Scientist: The target is a MucR family transcriptional regulator from Alphaproteobacteria: MSDTGTRADLLGLTAEIVAAHVSNNSVALADLPNLIQDVYRTLSNVGQPQPQQPERPQPAVPIKKSVTPDYLVCLEDGKKLKMLKRHLKTAYNMTPEQYRERWGLPPDYPMVAPNYAKHRSVLAKKIGLGTKPRAAAGRPAGRGGRSKAAAAPSAAG

The starting minibinder is: SNNLDNLSEDDIMAIIMIMTIMVLIRKRARVMREIMEAGGDDPRLIRRLMRIMRALKMNERAFPVYMREARRRRRRRRRNQ

In silico complex, binder last:
């Protein structure tokens, strides 16, 4: 597709469209340059399909309001979430790093709501330090059967 | 590819504004011929002519205003360098 002659055609098409518009509509003198620029840029983009939006589309909410103590708001869709990383992965196949880059976010922008992260830490501590298998929680397999050698058939399984 | 590829945005805007004025002049001439062919008293054609003349006056006023601002932008860039 040749585009060398299209610059001159683009100028002419822009002028025809603007002339038609101002002939039929009231346009303030101060607005005329913006009208011309908008038409020219729009026509320039028609010859080049726009496969994607600009690098920084408008976020669903202001970035400053996307973090609250109890939830995060996804800038892609406006959903309120406690855990953003999982949502980005499942809905958009996007990593937190890609998300931060896409929206110009700082590297410390949270992926988990602050109070939810604190609540999870407290809950893990209450359940006997959460990261350990519980010997004191008893054995689902019965106490006597595993009291001596906690060799785990489950470790084999 | 011609010298058009090297024009600044201000130059492109000025060219489009002049071309728009030229298109409006042609539209005015066309409507004036239609008025003469219709006997000179078709109110729809007269209203169209008045709209074209208002648009032409506005565009002719806008061009020197725009060029003055473009010149000011160029001078500011040179002083700030």

Colleague: Every structure and binding outcome here is predicted rather than measured.

Scientist: The first design swaps D11E and M13I in the binder's first helix. D11 has no steady partner, while M13 rests on target P33, I36 and Q37. What happens?

Colleague: It is predicted to bind more tightly and becomes the reference. E11 stays free, and I13 keeps methionine's partners. Stiffer isoleucine may suit this largely nonpolar patch, though neither swap is isolated.

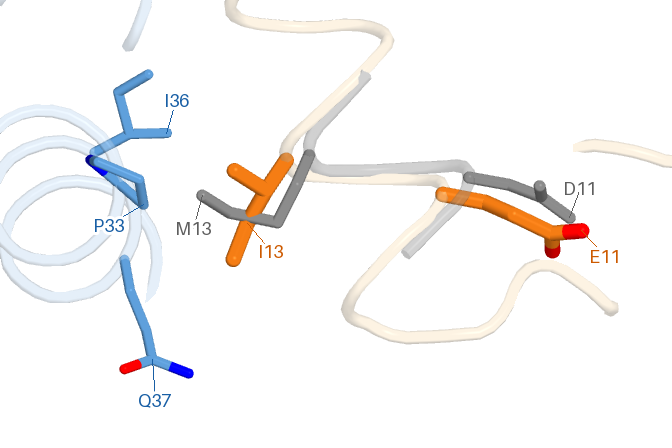
M13I and D11E, with old side chains gray, new ones orange, and target P33, I36 and Q37 blue. These views use one predicted model apiece and draw its polar contacts as dashes; the description keeps to bonds found in a majority of the models.

Scientist: What about L4A, D5E and R51K? In the opening loop, L4 touches target R7 and A8, with a backbone hydrogen bond to R7. D5 grazes R7, and R51 target S23 and N24.

Colleague: Predicted binding is far weaker, with no reliable placement. Losing leucine's bulk may loosen the loop.

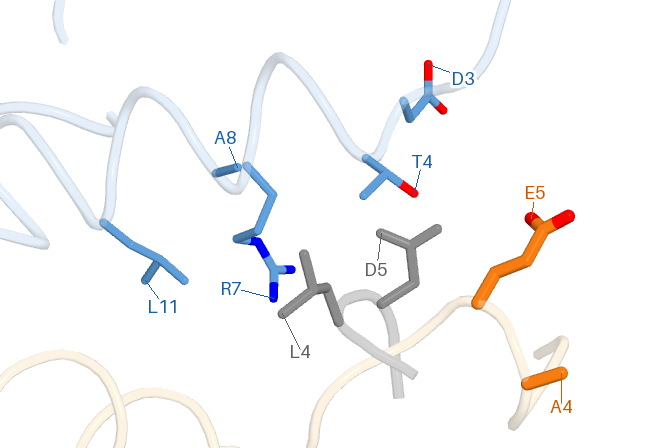
L4A and D5E overlaid on the earlier pose, near target R7 and A8.

Scientist: And E9R, K27P and A55S? E9 salt-bridges target R41 and hydrogen-bonds to Q37. K27 touches target A19, and A55, in the second helix, V22.

Colleague: This is predicted to bind much more weakly, and its position is uncertain. Arginine could repel R41, and proline could disrupt the first helix.

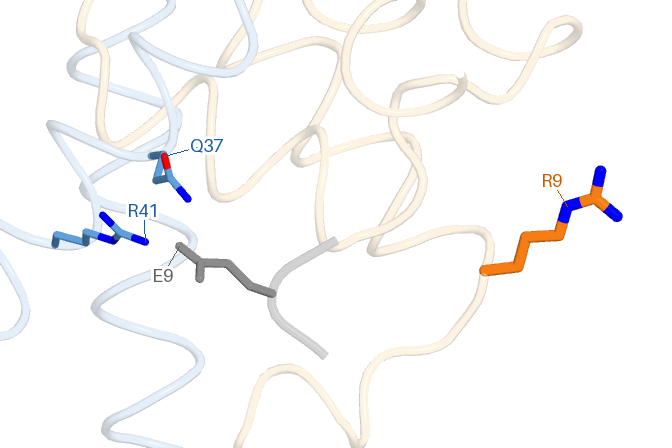
E9R overlaid on the earlier pose, near target Q37 and R41.

Scientist: Suppose E9V replaces that salt-bridging residue, while I13V shortens the one on target P33, I36 and Q37?

Colleague: Predicted binding holds about level, so the reference stays. V13 keeps all three partners and V9 touches only Q37, suggesting the salt bridge is dispensable.

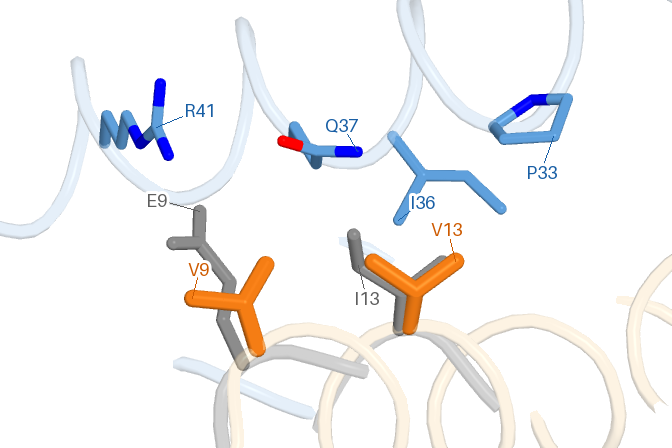
I13V and E9V with target P33, I36, Q37 and R41.

Scientist: Next come I12W, A55G and A62L, where the old residues meet target Y40, V22 and L29, respectively.

Colleague: The design is expected to bind far more weakly. W12 adds target Q37, L62 adds L32 and P33, and G55 only skims V22. Binder I13 loses P33 and M17 loses L32, so the added bulk may displace existing packing.

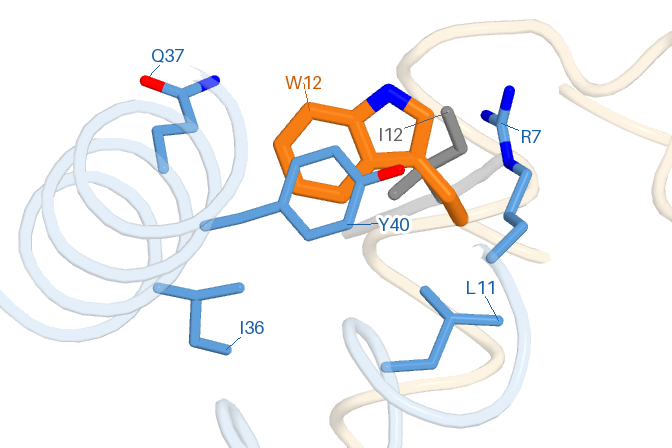
I12W with target I36, Q37 and Y40.

Scientist: How about I13W and M58Q? I13 sits on target P33, I36 and Q37, and M58 on V22, L29 and L32.

Colleague: Much weaker binding is predicted, without a dependable pose. Tryptophan may be too large, and glutamine too polar for three greasy neighbors.

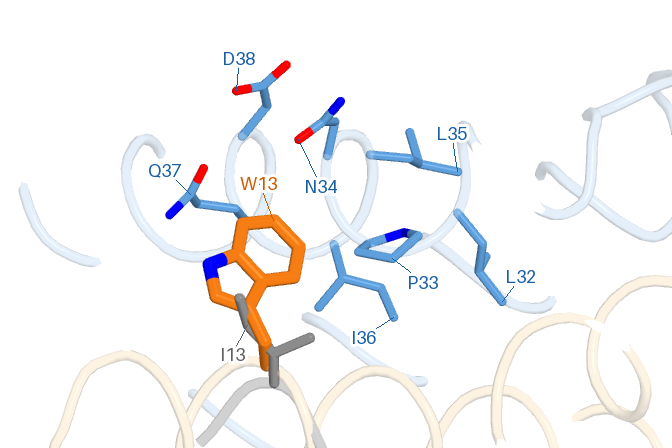
I13W overlaid on the earlier pose, near target P33, I36 and Q37.

Scientist: What of I12Y and Y66M, whose old side chains touch target Y40 and P33, respectively?

Colleague: Again it is predicted to bind far more weakly, with no clear docking. A ring at 12 may crowd Y40, while methionine gives up a flat face against proline.

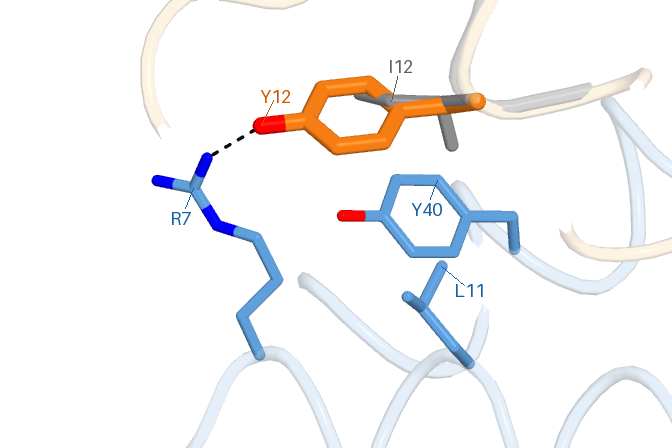
I12Y with target R7, L11 and Y40.

Scientist: Then I15Y and T20D? I15 brushes target L11, and T20 lies against V18 and A19.

Colleague: Binding comes out much weaker in the prediction, and no pose is convincing. Burying aspartate's charge against nonpolar residues is a plausible cause.

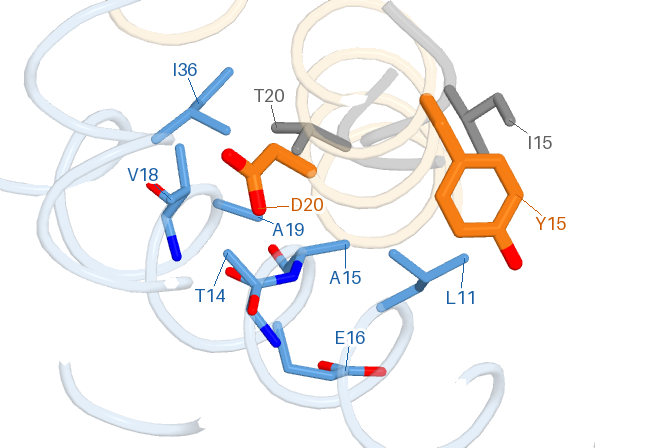
I15Y and T20D overlaid on the earlier pose, near target L11, V18 and A19.

Scientist: Take R51L, N59R and R61M in the second helix. N59 contacts target L32, R51 skims S23 and N24, and R61 skims L29.

Colleague: That design is predicted to bind far more weakly, its placement unresolved. A long, charged arginine may fit poorly beside L32.

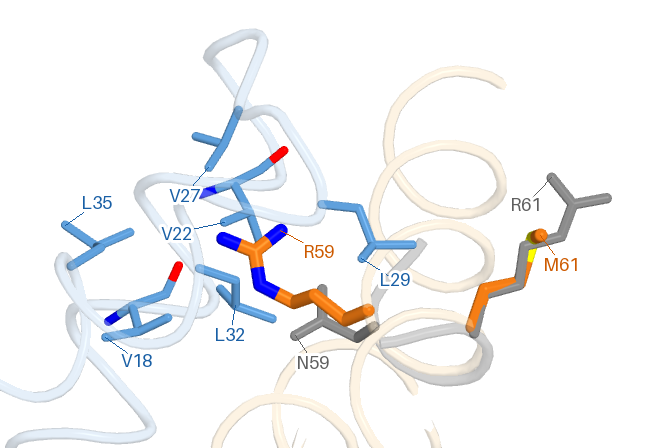
N59R and R61M overlaid on the earlier pose, near target L29 and L32.

Scientist: What do I12V, V23T and A55E do? I12 meets target Y40, V23 covers A15, E16 and A19, and A55 faces V22.

Colleague: They leave predicted binding much weaker, with no trustworthy arrangement. Threonine and glutamate both bring polar groups into nonpolar contacts, which is probably costly.

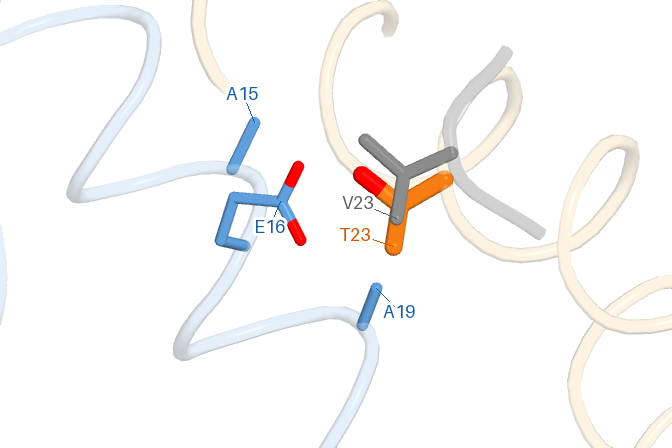
V23T overlaid on the earlier pose, near target A15, E16 and A19.

Scientist: And K27Y with I52D? K27 leans on target A19, and I52 grazes S23.

Colleague: The pair is expected to bind far more weakly, and the pose is unclear. Tyrosine may crowd A19, or aspartate may destabilize the second helix.

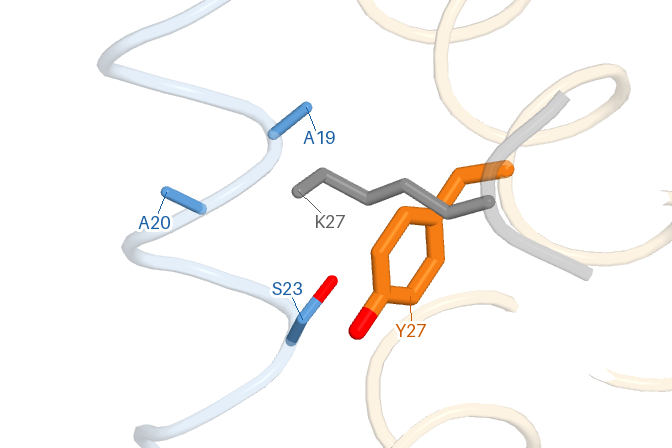
K27Y overlaid on the earlier pose, near target A19, A20 and S23.

Scientist: Now L4D and A62V, changing the loop residue on target R7 and A8 and the alanine on L29?

Colleague: Predicted binding weakens greatly, and the binder shifts. D4 only brushes target R7 and Y40, V62 has no steady partner, and binder I13, M17 and L24 lose contacts. Losing leucine's packing or adding bulk at 62 could be responsible.

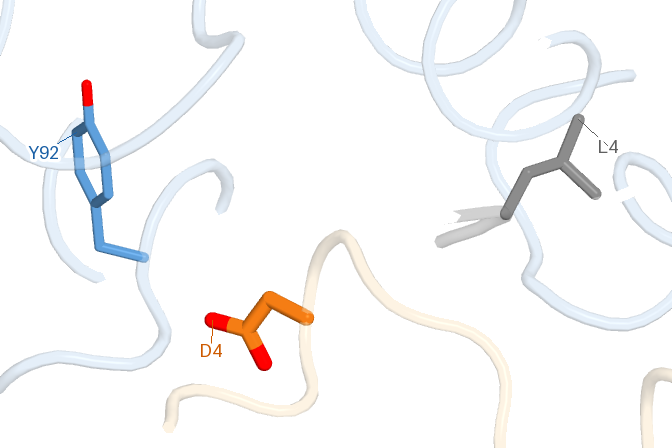
L4D, with the old binder overlaid on the new pose and target Y92 drawn.

Scientist: What about T20F, K27F and A55L? T20 touches target V18 and A19, K27 also A19, and A55 V22.

Colleague: It is modelled as binding much more weakly, with no settled position. All three add bulk where the helices probably approach too closely to accept it.

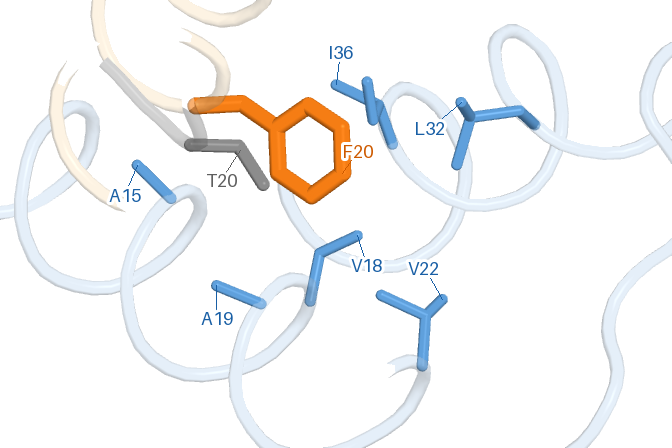
T20F with target A15, V18, A19 and V22.

Scientist: Consider I25K, N59V and V65I. I25 has no steady partner, N59 touches target L32, and V65 L29.

Colleague: This is predicted to bind more tightly and takes over as the reference. K25 stays free, while V59 and I65 keep the same partners. Valine and the larger isoleucine plausibly match those leucines better, though the three swaps can't be separated.

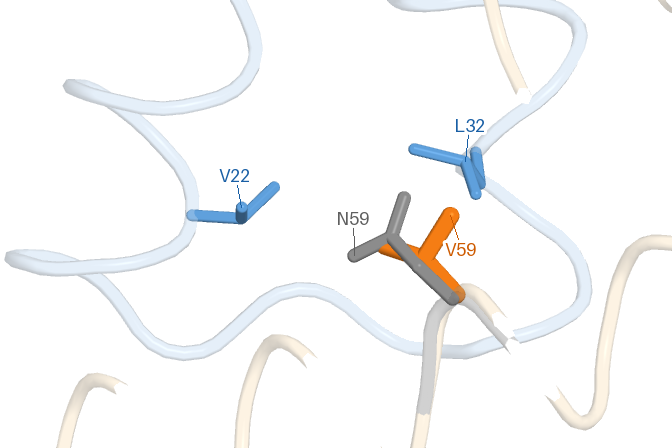
N59V with target V22 and L32.

Scientist: And E9M, I12Q and A62L? E9 bonds to target Q37 and R41, I12 meets Y40, and A62 L29.

Colleague: Far weaker binding is predicted. M9 touches only Q37, and Q12 keeps Y40. L62 again reaches L32 and P33 as binder I13 and M17 lose their hold there, which suggests leucine wedges the surfaces apart.

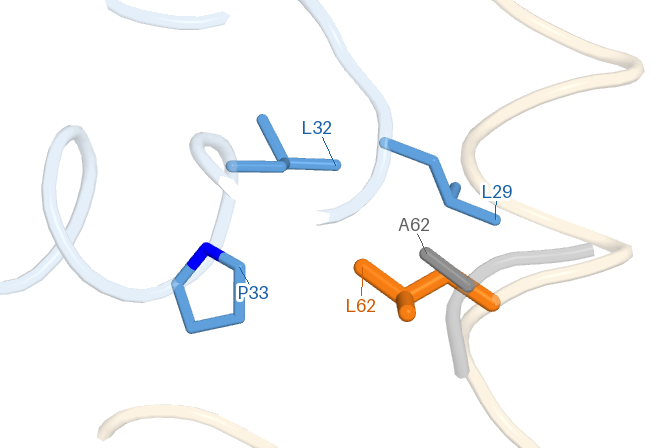
A62L with target L29, L32 and P33.

Scientist: How do I15L and R26K fare? I15 grazes target L11, and R26 salt-bridges E16.

Colleague: Predicted binding is essentially unchanged, and the reference stands. L15 settles against L11, while K26 has no steady partner. Either the bridge matters little or the new packing offsets its loss.

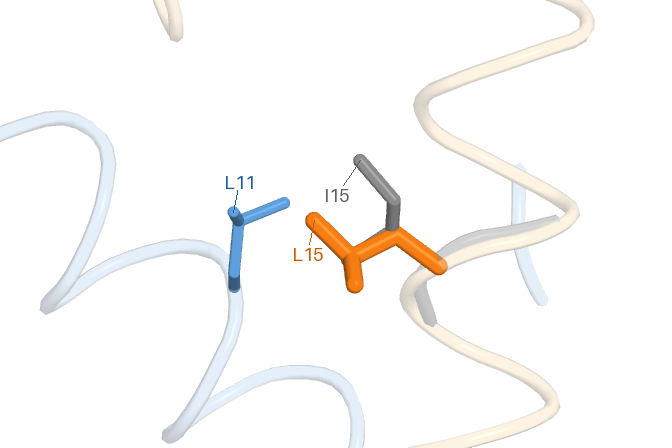
I15L with target L11.

Scientist: What about S8N, at a loop position without steady contacts, and A55G, opposite target V22?

Colleague: It is expected to bind about as tightly, so neither swap is kept. N8 stays free, G55 skims V22, and binder M58 gains target V27. Glycine seems tolerated, pointing to I12W or A62L for the earlier loss.

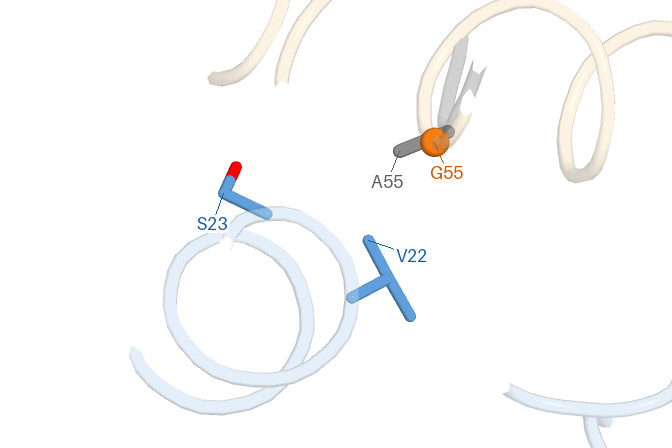
A55G with target V22 and S23.

Scientist: Then I12V, M19Q and M22A? I12 touches target Y40, M19 touches L11, and M22 nothing steadily.

Colleague: The prediction shows little difference, leaving the reference in place. V12 keeps Y40, A22 stays free, and Q19 keeps L11 while hydrogen-bonding to target G12's backbone. Valine appears sufficient at 12, implicating V23T or A55E in the earlier design with I12V.

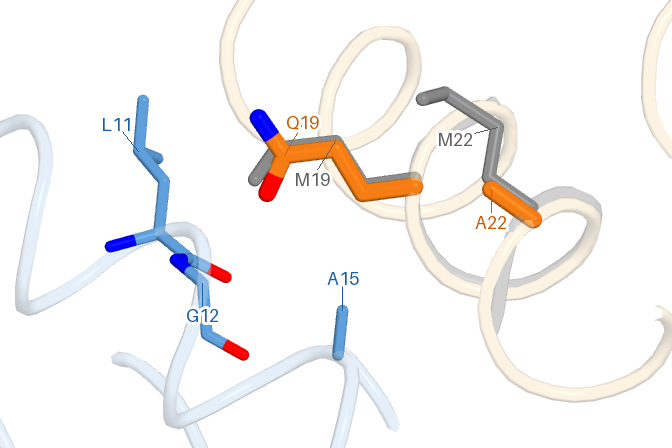
M19Q and M22A with target L11, G12 and A15.

Scientist: And K27S, A62H and Y66F, where the old residues touch target A19, L29 and P33, respectively?

Colleague: They are predicted to bind more weakly. S27 loses A19, and F66 keeps P33. H62 hydrogen-bonds to L29's backbone and touches L29, L32 and P33, but binder R61 and I65 lose L29. Histidine may be crowding out its neighbors.

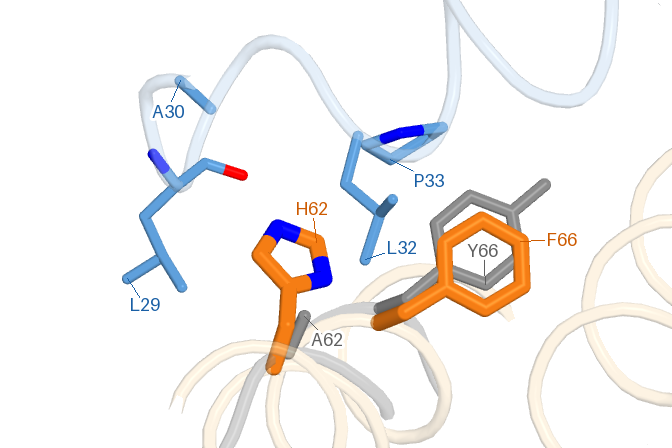
A62H and Y66F with target L29, A30, L32 and P33.

Scientist: Which design is best overall?

Colleague: The one carrying D11E, M13I, I25K, N59V and V65I, predicted to bind far more tightly than the start: SNNLDNLSEDEIIAIIMIMTIMVLKRKRARVMREIMEAGGDDPRLIRRLMRIMRALKMVERAFPIYMREARRRRRRRRRNQ

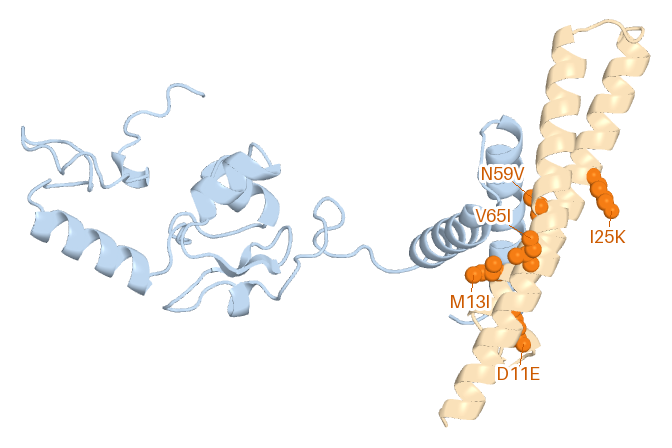
The final complex, target pale blue and binder pale orange, with side chains changed from the start as orange spheres.

Scientist: So what does this target want from a binder?

Colleague: The predictions favor two helices laying close-fitting, mostly nonpolar side chains against it. In the first, that means isoleucine or valine at 12 and 13 for target Y40, P33 and I36. Binder I16 and M17, never swapped, span target L11 to I36, while compact T20 and V23, with L24, cover target A15 to V22. In the second, binder M58, V59 and I65 cover target V22, L29 and L32, and Y66 meets P33. Position 55 suits alanine or glycine, and 62 alanine.

Binder L4 and K27 look worth keeping, whereas either salt bridge can go in some designs with little predicted cost. Since swaps came in groups, the cautions are inferences: avoid aromatic rings at 12, 13 and 20, extra bulk at 55 and 62, charges against the nonpolar patches, and proline within a helix.